A minibinder against a bacterial glycine cleavage system H protein

Target, the H protein: MSAVPENLKYSEDHEWVKIEDNVAIIGITMHAAESLGDIVYIDVDSLGKDLKQFEKFGEIESVKAVSDLFVPVSGKVVEINEELTNNPEYVNEDCYEKGWIIKLEVENSNDLEKLLGSSDYEKII

Starting binder, 65 residues: PPKLYASQELPGNLSLQVMIETDEPEIYRQEQRARKGEISVEELARIARARGHRARLTVVPRVRL

Here is the predicted structure of the unmutated complex.
């Protein structure tokens, strides 16, 4: 049974969002990480870019597949988790904490209205 | 030895992925070139093998979860 923390918001693309002031911390869910398998590389070339809600921000590679990553809210990418360069397995081991991928400066807080709470996300996985 | 991965996009929603068992800094430098498109992952595999490292090429899908 895949953990879905109650204090986060989720997209249908299986990204989670934690809001701290005007900053969105973003990663993939445990469900997505389990579906991909062992994560071996994360490619984010969007640092400093303004992205619209659900726009691609990067790619994630596992031993068996590559998937695109999409921002759950609009904003500017202000930070990339540099620990994932040498420790991509943090996404499998601790996706909601050590496995965060980017931080976004949120453009429009209304974007949260299109996201899923934990109960609704559980219904689609 | 640690495992180093690189990939390049193929037609048909596929990627060609290489896995190299290496801790040699020169191979990591060549991997960065492959990620920039300066050499192919096939050439990266050839370079690694020529230096005595195990390299495996695999085709993997690009998926939408």
């Amino acid at each position: 049974m895949s953990a879905v923390p109650e204090n986060l918001k989720y997209s249908e693309d299986h990204e989670w969002v934690k809001i701290e002031d005007n900053v969105a911390i973003i990663g993939i869910t445990m469900h997505a990480a389990e579906s991909l398998g062992d994560i071996v590389y994360i490619d984010v070339d969007s640092l400093g870019k303004d992205l619209k809600q659900f726009e691609k921000f990067g790619e994630i590679e596992s031993v068996k597949a590559v998937s695109d990553l999409f921002v759950p809210v609009s904003g500017k990418v202000v930070e990339i988790n540099e620990e994932l360069t040498n420790n991509p397995e943090y996404v499998n081991e601790d996706c909601y904490e050590k496995g965060w991928i980017i931080k976004l400066e949120v453009e429009n807080s209304n974007d949260l209205e299109k996201l899923l709470g934990s109960s609704d996300y559980e219904k689609i996985i | 030895p640690p495992k180093l991965y690189a990939s390049q996009e193929l037609p048909g929603n596929l990627s060609l992925q290489v896995m190299i068992e290496t801790d040699e800094p020169e191979i990591y430098r060549q991997e960065q070139r492959a990620r920039k498109g300066e050499i192919s992952v096939e050439e990266l595999a050839r370079i690694a093998r020529a230096r005595g490292h195990r390299a495996r090429l695999t085709v993997v899908p690009r998926v939408r979860l």

The site centres on the target segment from E59 to F70, which is largely β-strand and mixes acidic side chains with small nonpolar ones. Target V40 and Y41, D13 and H14, and helical residues A32, S35 and L36 also contribute. In the starting complex, binder P61 and V63 hydrogen-bond to target V66 backbone to backbone, while binder R35, R62 and R64 pair with acidic target residues.

All structures and all differences in binding described here are computed predictions, not laboratory measurements. Each mutant is built on, and compared with, the best design at that point, called the parent sequence. Changes always refer to the binder.

1. V60I is predicted to make the binder more potent than the starting sequence. Valine at this position in the third strand rests against target K64 and A65. Isoleucine keeps both contacts and also reaches target V66, suggesting that one extra carbon improves the fit while preserving the β-branching that suits a strand. V60I is carried forward.

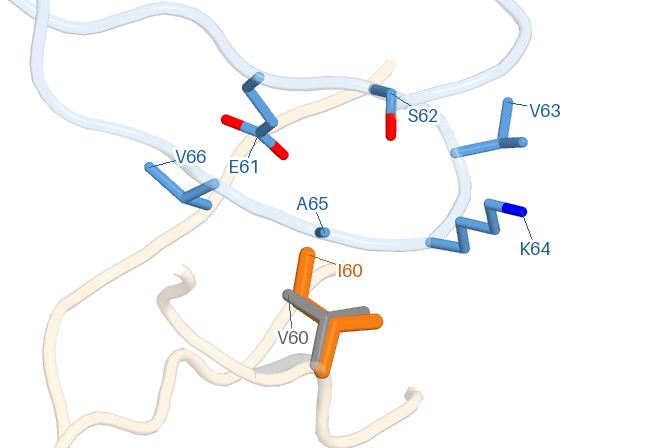
V60I beside target residues E61 to V66, with the old side chain in gray, the new one in orange and the target's residues in blue. Each close-up shows one of several predicted models, with close polar atoms joined by dashes; the discussion ignores those that don't recur across predictions.

2. The binder with I60W is predicted to underperform the parent sequence by a wide margin. Isoleucine lies against target K64, A65 and V66, whereas the mutant cannot be placed reliably on the target, so its contacts are unknown. The indole ring may be too bulky for a position so close to the paired backbones.

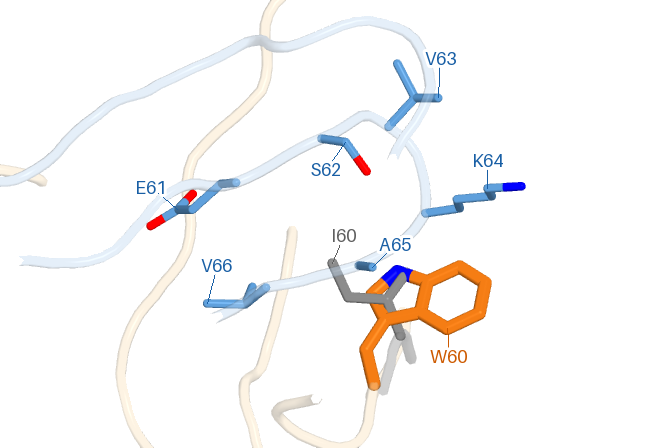
I60W with target residues E61 to V66.

3. Grafting Y5L + L65Y onto the parent sequence greatly loosens its modelled grip. Y5, in the first strand, covers target V40 and V63, and the terminal L65 meets target A32 and L36. No dependable binding mode emerges for the mutant. Two separate nonpolar contacts are altered together, and this result alone cannot divide the loss between them.

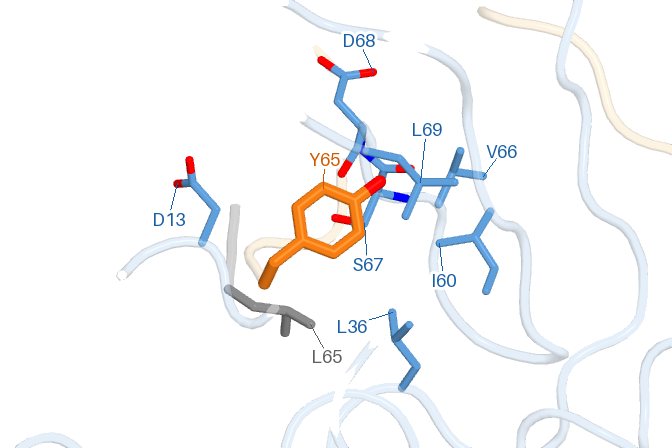
L65Y, from the double mutant laid onto the parent's pose, with target D13, L36, I60 and V66 to L69.

4. Bearing I60P + R64G, the binder is expected to bind far less strongly. In the parent, I60 contacts target K64 to V66, while R64 in the tail forms a salt bridge with target D13 and leans on target F70. The mutant's placement is uncertain. Proline tends to disrupt strands and glycine removes the charged side chain entirely, so either change could be responsible.

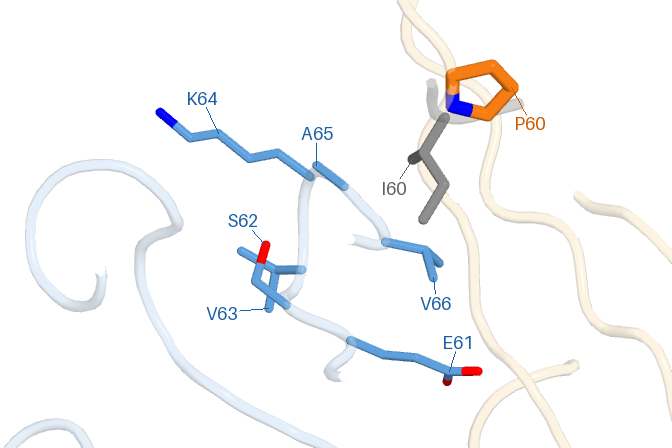
I60P with target residues E61 to V66.

5. The computed affinity of the E9K mutant is about the same as that of the parent sequence. Glutamate in the first strand sits near the like charge of target E59. Lysine forms a salt bridge with that residue but lies near the positive target K56. One repulsion appears to replace another, which may cancel the benefit, and the change is not kept.

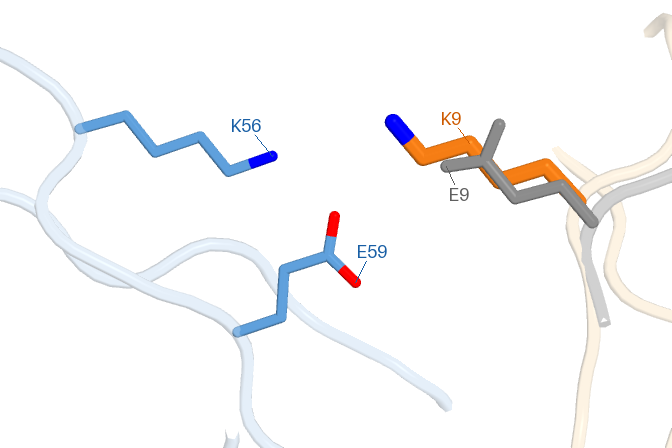
E9K with target K56 and E59.

6. R35M + R62P is predicted to render the binder much less potent. In the first helix, methionine preserves the contact of R35 with target Y41 but not its salt bridge to target E61. In the tail, proline gives up the salt bridges of R62 to target E59 and D68 and only grazes target V66. Binder R64 also leaves target F70, although binder S15 gains a hydrogen bond to target E61. Lost charge pairing is a plausible cause, but the two changes are not separated.

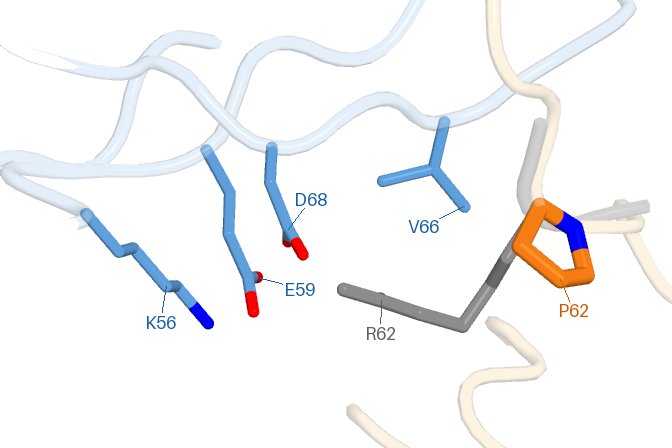
R62P with target K56, E59, V66 and D68.

7. The binder with P61T falls short of the parent sequence in predicted binding. Both residues at this third-strand position make the same backbone hydrogen bond with target V66, so the contacts do not explain the loss. Proline may help by holding the backbone in a shape suited to that bond.

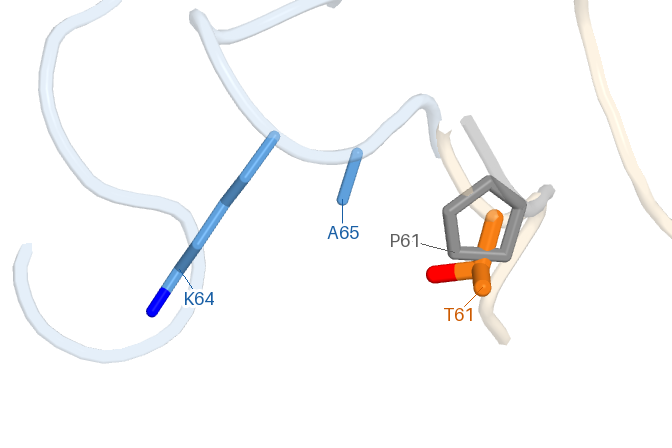
P61T with target K64 and A65.

8. Introducing I60E into the parent sequence sharply weakens its modelled grip. Glutamate still touches target K64 but loses isoleucine's contacts with target A65 and V66, and the salt bridge between binder R35 and target E61 disappears. A carboxylate seems poorly suited to this nonpolar contact, even with a lysine nearby.

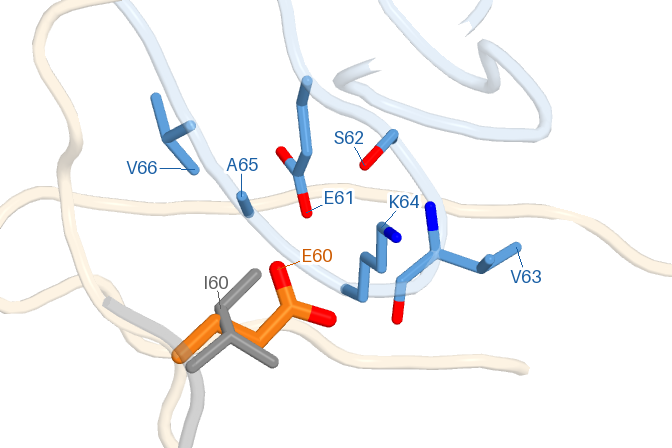
I60E with target residues E61 to V66.

9. Bearing L65Y alone, the binder is expected to bind less strongly. Tyrosine retains leucine's contacts with target A32 and L36, adds contacts with target H14 and S67, and hydrogen-bonds through its backbone to that histidine. The broader contact does not account for the decline, though the larger, more polar ring may fit less comfortably. L65Y could therefore explain part of the loss in mutant 3.

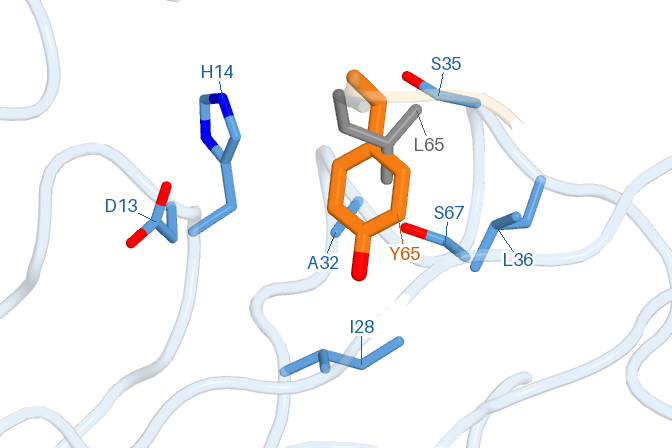
L65Y with target D13, H14, I28, A32, S35, L36 and S67.

10. The predicted affinity of the E9P + S15M mutant is higher than that of the parent sequence. Proline removes the negative charge near target E59 and makes no lasting contact of its own. In the second strand, methionine settles against target V66, which serine scarcely reaches, while binder I60 loses its contact with that valine. Less repulsion, new nonpolar packing or both may underlie the gain. Both changes join V60I in the parent sequence.

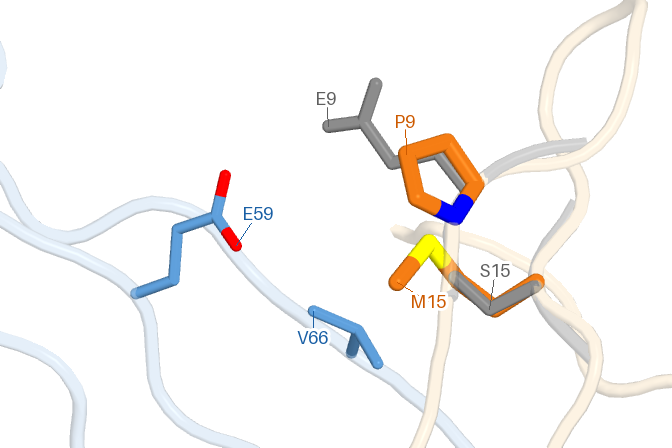
E9P + S15M with target E59 and V66.

11. A6E is predicted to leave the binder less potent than the parent sequence. Alanine in the first strand only brushes target E61, and glutamate finds no stable partner. Binder R35 gains a hydrogen bond to target Y41, without rescuing the result. Direct contacts offer little explanation, although added negative charge near an acidic surface may be unfavorable.

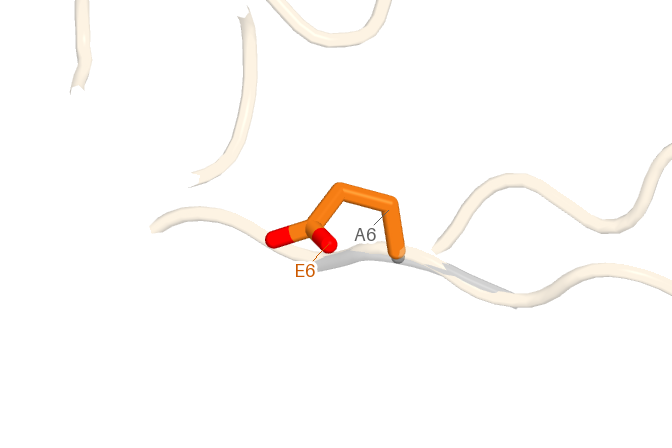
A6E, with no target residue close enough to be drawn.

12. The binder with M15S + I60V is computed to fall far behind the parent sequence. Both positions return to their starting residues. Serine largely surrenders methionine's contact with target V66, while valine still meets target K64 and A65. The visible loss is at position 15, but mutant 1 favors isoleucine over valine at position 60, so both shorter side chains may contribute.

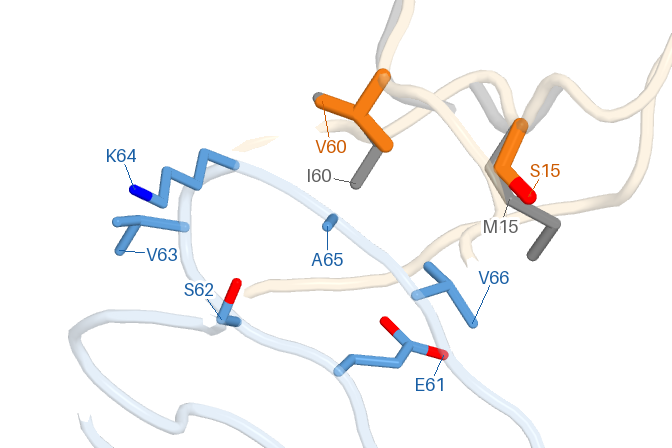
M15S + I60V with target residues E61 to V66.

13. Grafting A6R onto the parent sequence loosens its predicted grip. Where alanine lightly touches target E61, arginine lies against target Y41 and hydrogen-bonds to it, and binder R35 gains a hydrogen bond to the same tyrosine. These additions leave the loss unexplained. Since long side chains of either charge fare worse, small size may matter more than charge here.

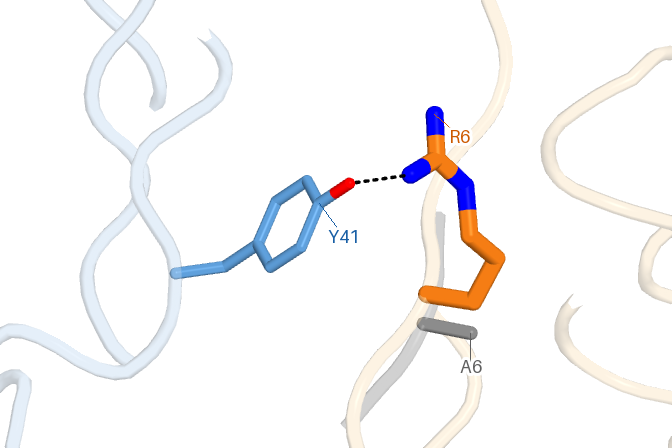
A6R with target Y41.

14. Bearing E31L, the binder is predicted to bind more strongly. Neither glutamate nor leucine at this position in the first helix makes a persistent contact with the target, so the effect is presumably indirect. Leucine may stabilize the helix, or removing a negative charge may ease the approach to an acidic target. E31L is carried forward.

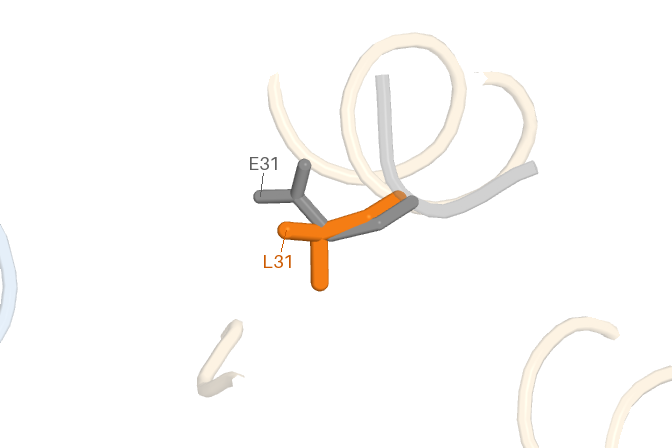
E31L, with no target residue near enough to be shown.

15. The modelled affinity of the M15W mutant is far lower than that of the parent sequence. Tryptophan keeps methionine's contact with target V66 and extends to target E59. Binder P61 gains a contact with target A65, but binder R62 loses its salt bridge to target E59. The rigid ring probably intrudes on a charge pair that flexible methionine leaves intact.

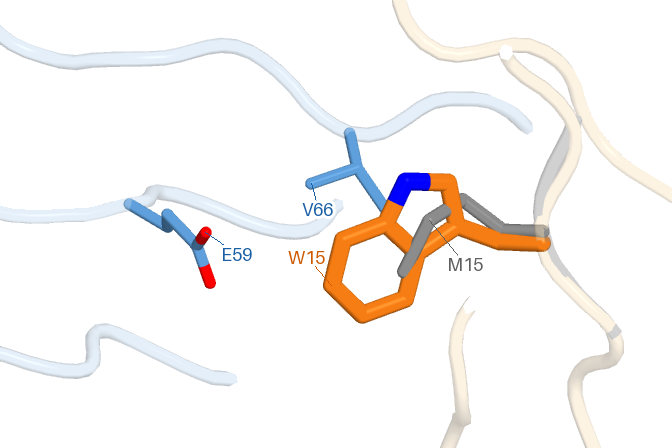
M15W with target E59 and V66.

16. Q17A is expected to make the binder less potent. From the second strand, glutamine hydrogen-bonds to target E61 and to the backbone of target S62. Alanine makes neither bond and hardly reaches the glutamate, which suggests that the length and polar tip of glutamine are both useful.

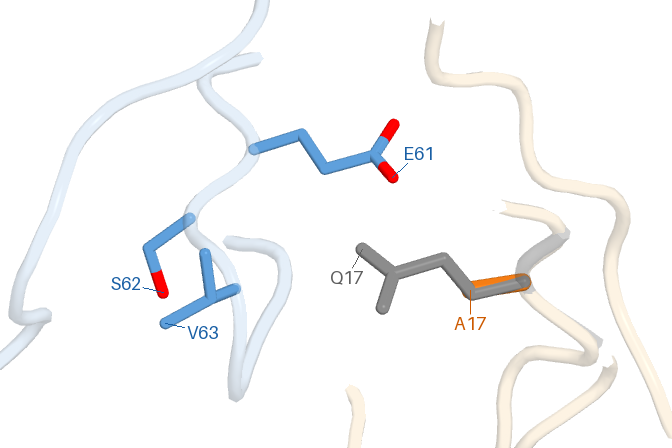
Q17A with target E61, S62 and V63.

17. The binder with L65P is predicted to underperform the parent sequence. Leucine here nestles against target A32, S35 and L36, whereas proline makes only glancing contact with target H14 and S67. The end of the tail appears to lose its anchor on the target helix.

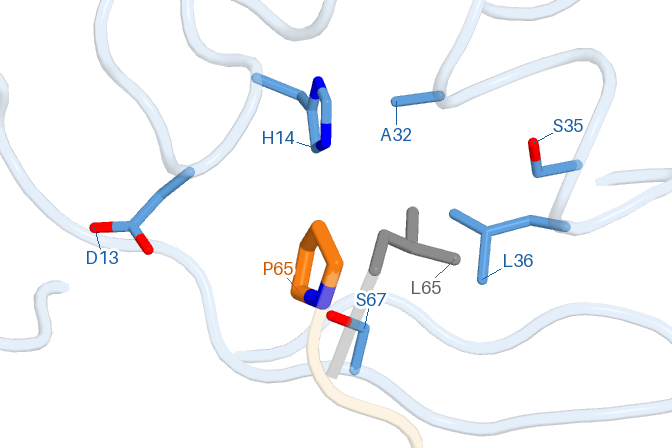
L65P with target D13, H14, A32, S35, L36 and S67.

18. Placing Q17D in the parent sequence greatly weakens its computed grip. The hydrogen bonds to target E61 and S62 are lost, and aspartate sets a negative charge beside that glutamate. Binder Y5 also loses contact with target V63. Repulsion on top of the missing bonds would explain why the penalty exceeds that of alanine.

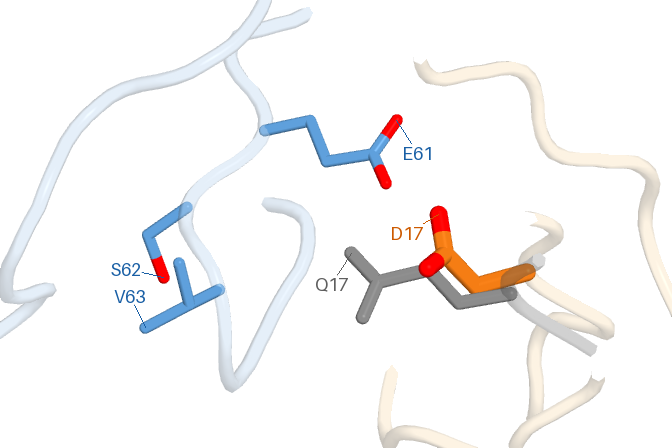
Q17D with target E61, S62 and V63.

The best design in the series is mutant 14, which carries E9P + S15M + E31L + V60I and is predicted to bind far better than the starting binder.

Its sequence: PPKLYASQPLPGNLMLQVMIETDEPEIYRQLQRARKGEISVEELARIARARGHRARLTVIPRVRL

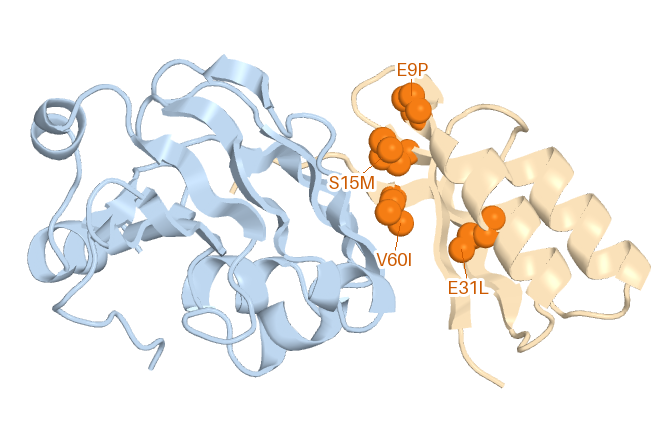
The final complex, with the target in pale blue, the binder in pale orange and the side chains that differ from the start as orange spheres.

The predictions favor a binder that pairs its backbone with target V66, through P61 and V63, and surrounds that pairing with medium-sized nonpolar side chains. These are isoleucine at position 60 against target K64 and A65, methionine at 15 against target V66, and leucine at 65 against target A32, S35 and L36. Proline is preferred to threonine at 61, and glutamine at 17 supplies hydrogen bonds to target E61 and S62.

The best design also retains Y5 on target V40 and V63, R35 on target Y41, R62 paired with target E59 and D68, and R64 paired with target D13, although these binder residues are changed only in double mutants. Away from the main contacts, the predictions favor alanine at position 6 and leucine over glutamate at 31.

They disfavor tryptophan at 15 or 60, tyrosine or proline at 65, and acidic side chains at 6, 17 or 60. Larger residues can add contacts and still lower predicted binding, so a side chain's fit appears to matter more on this target than how much of the surface it touches.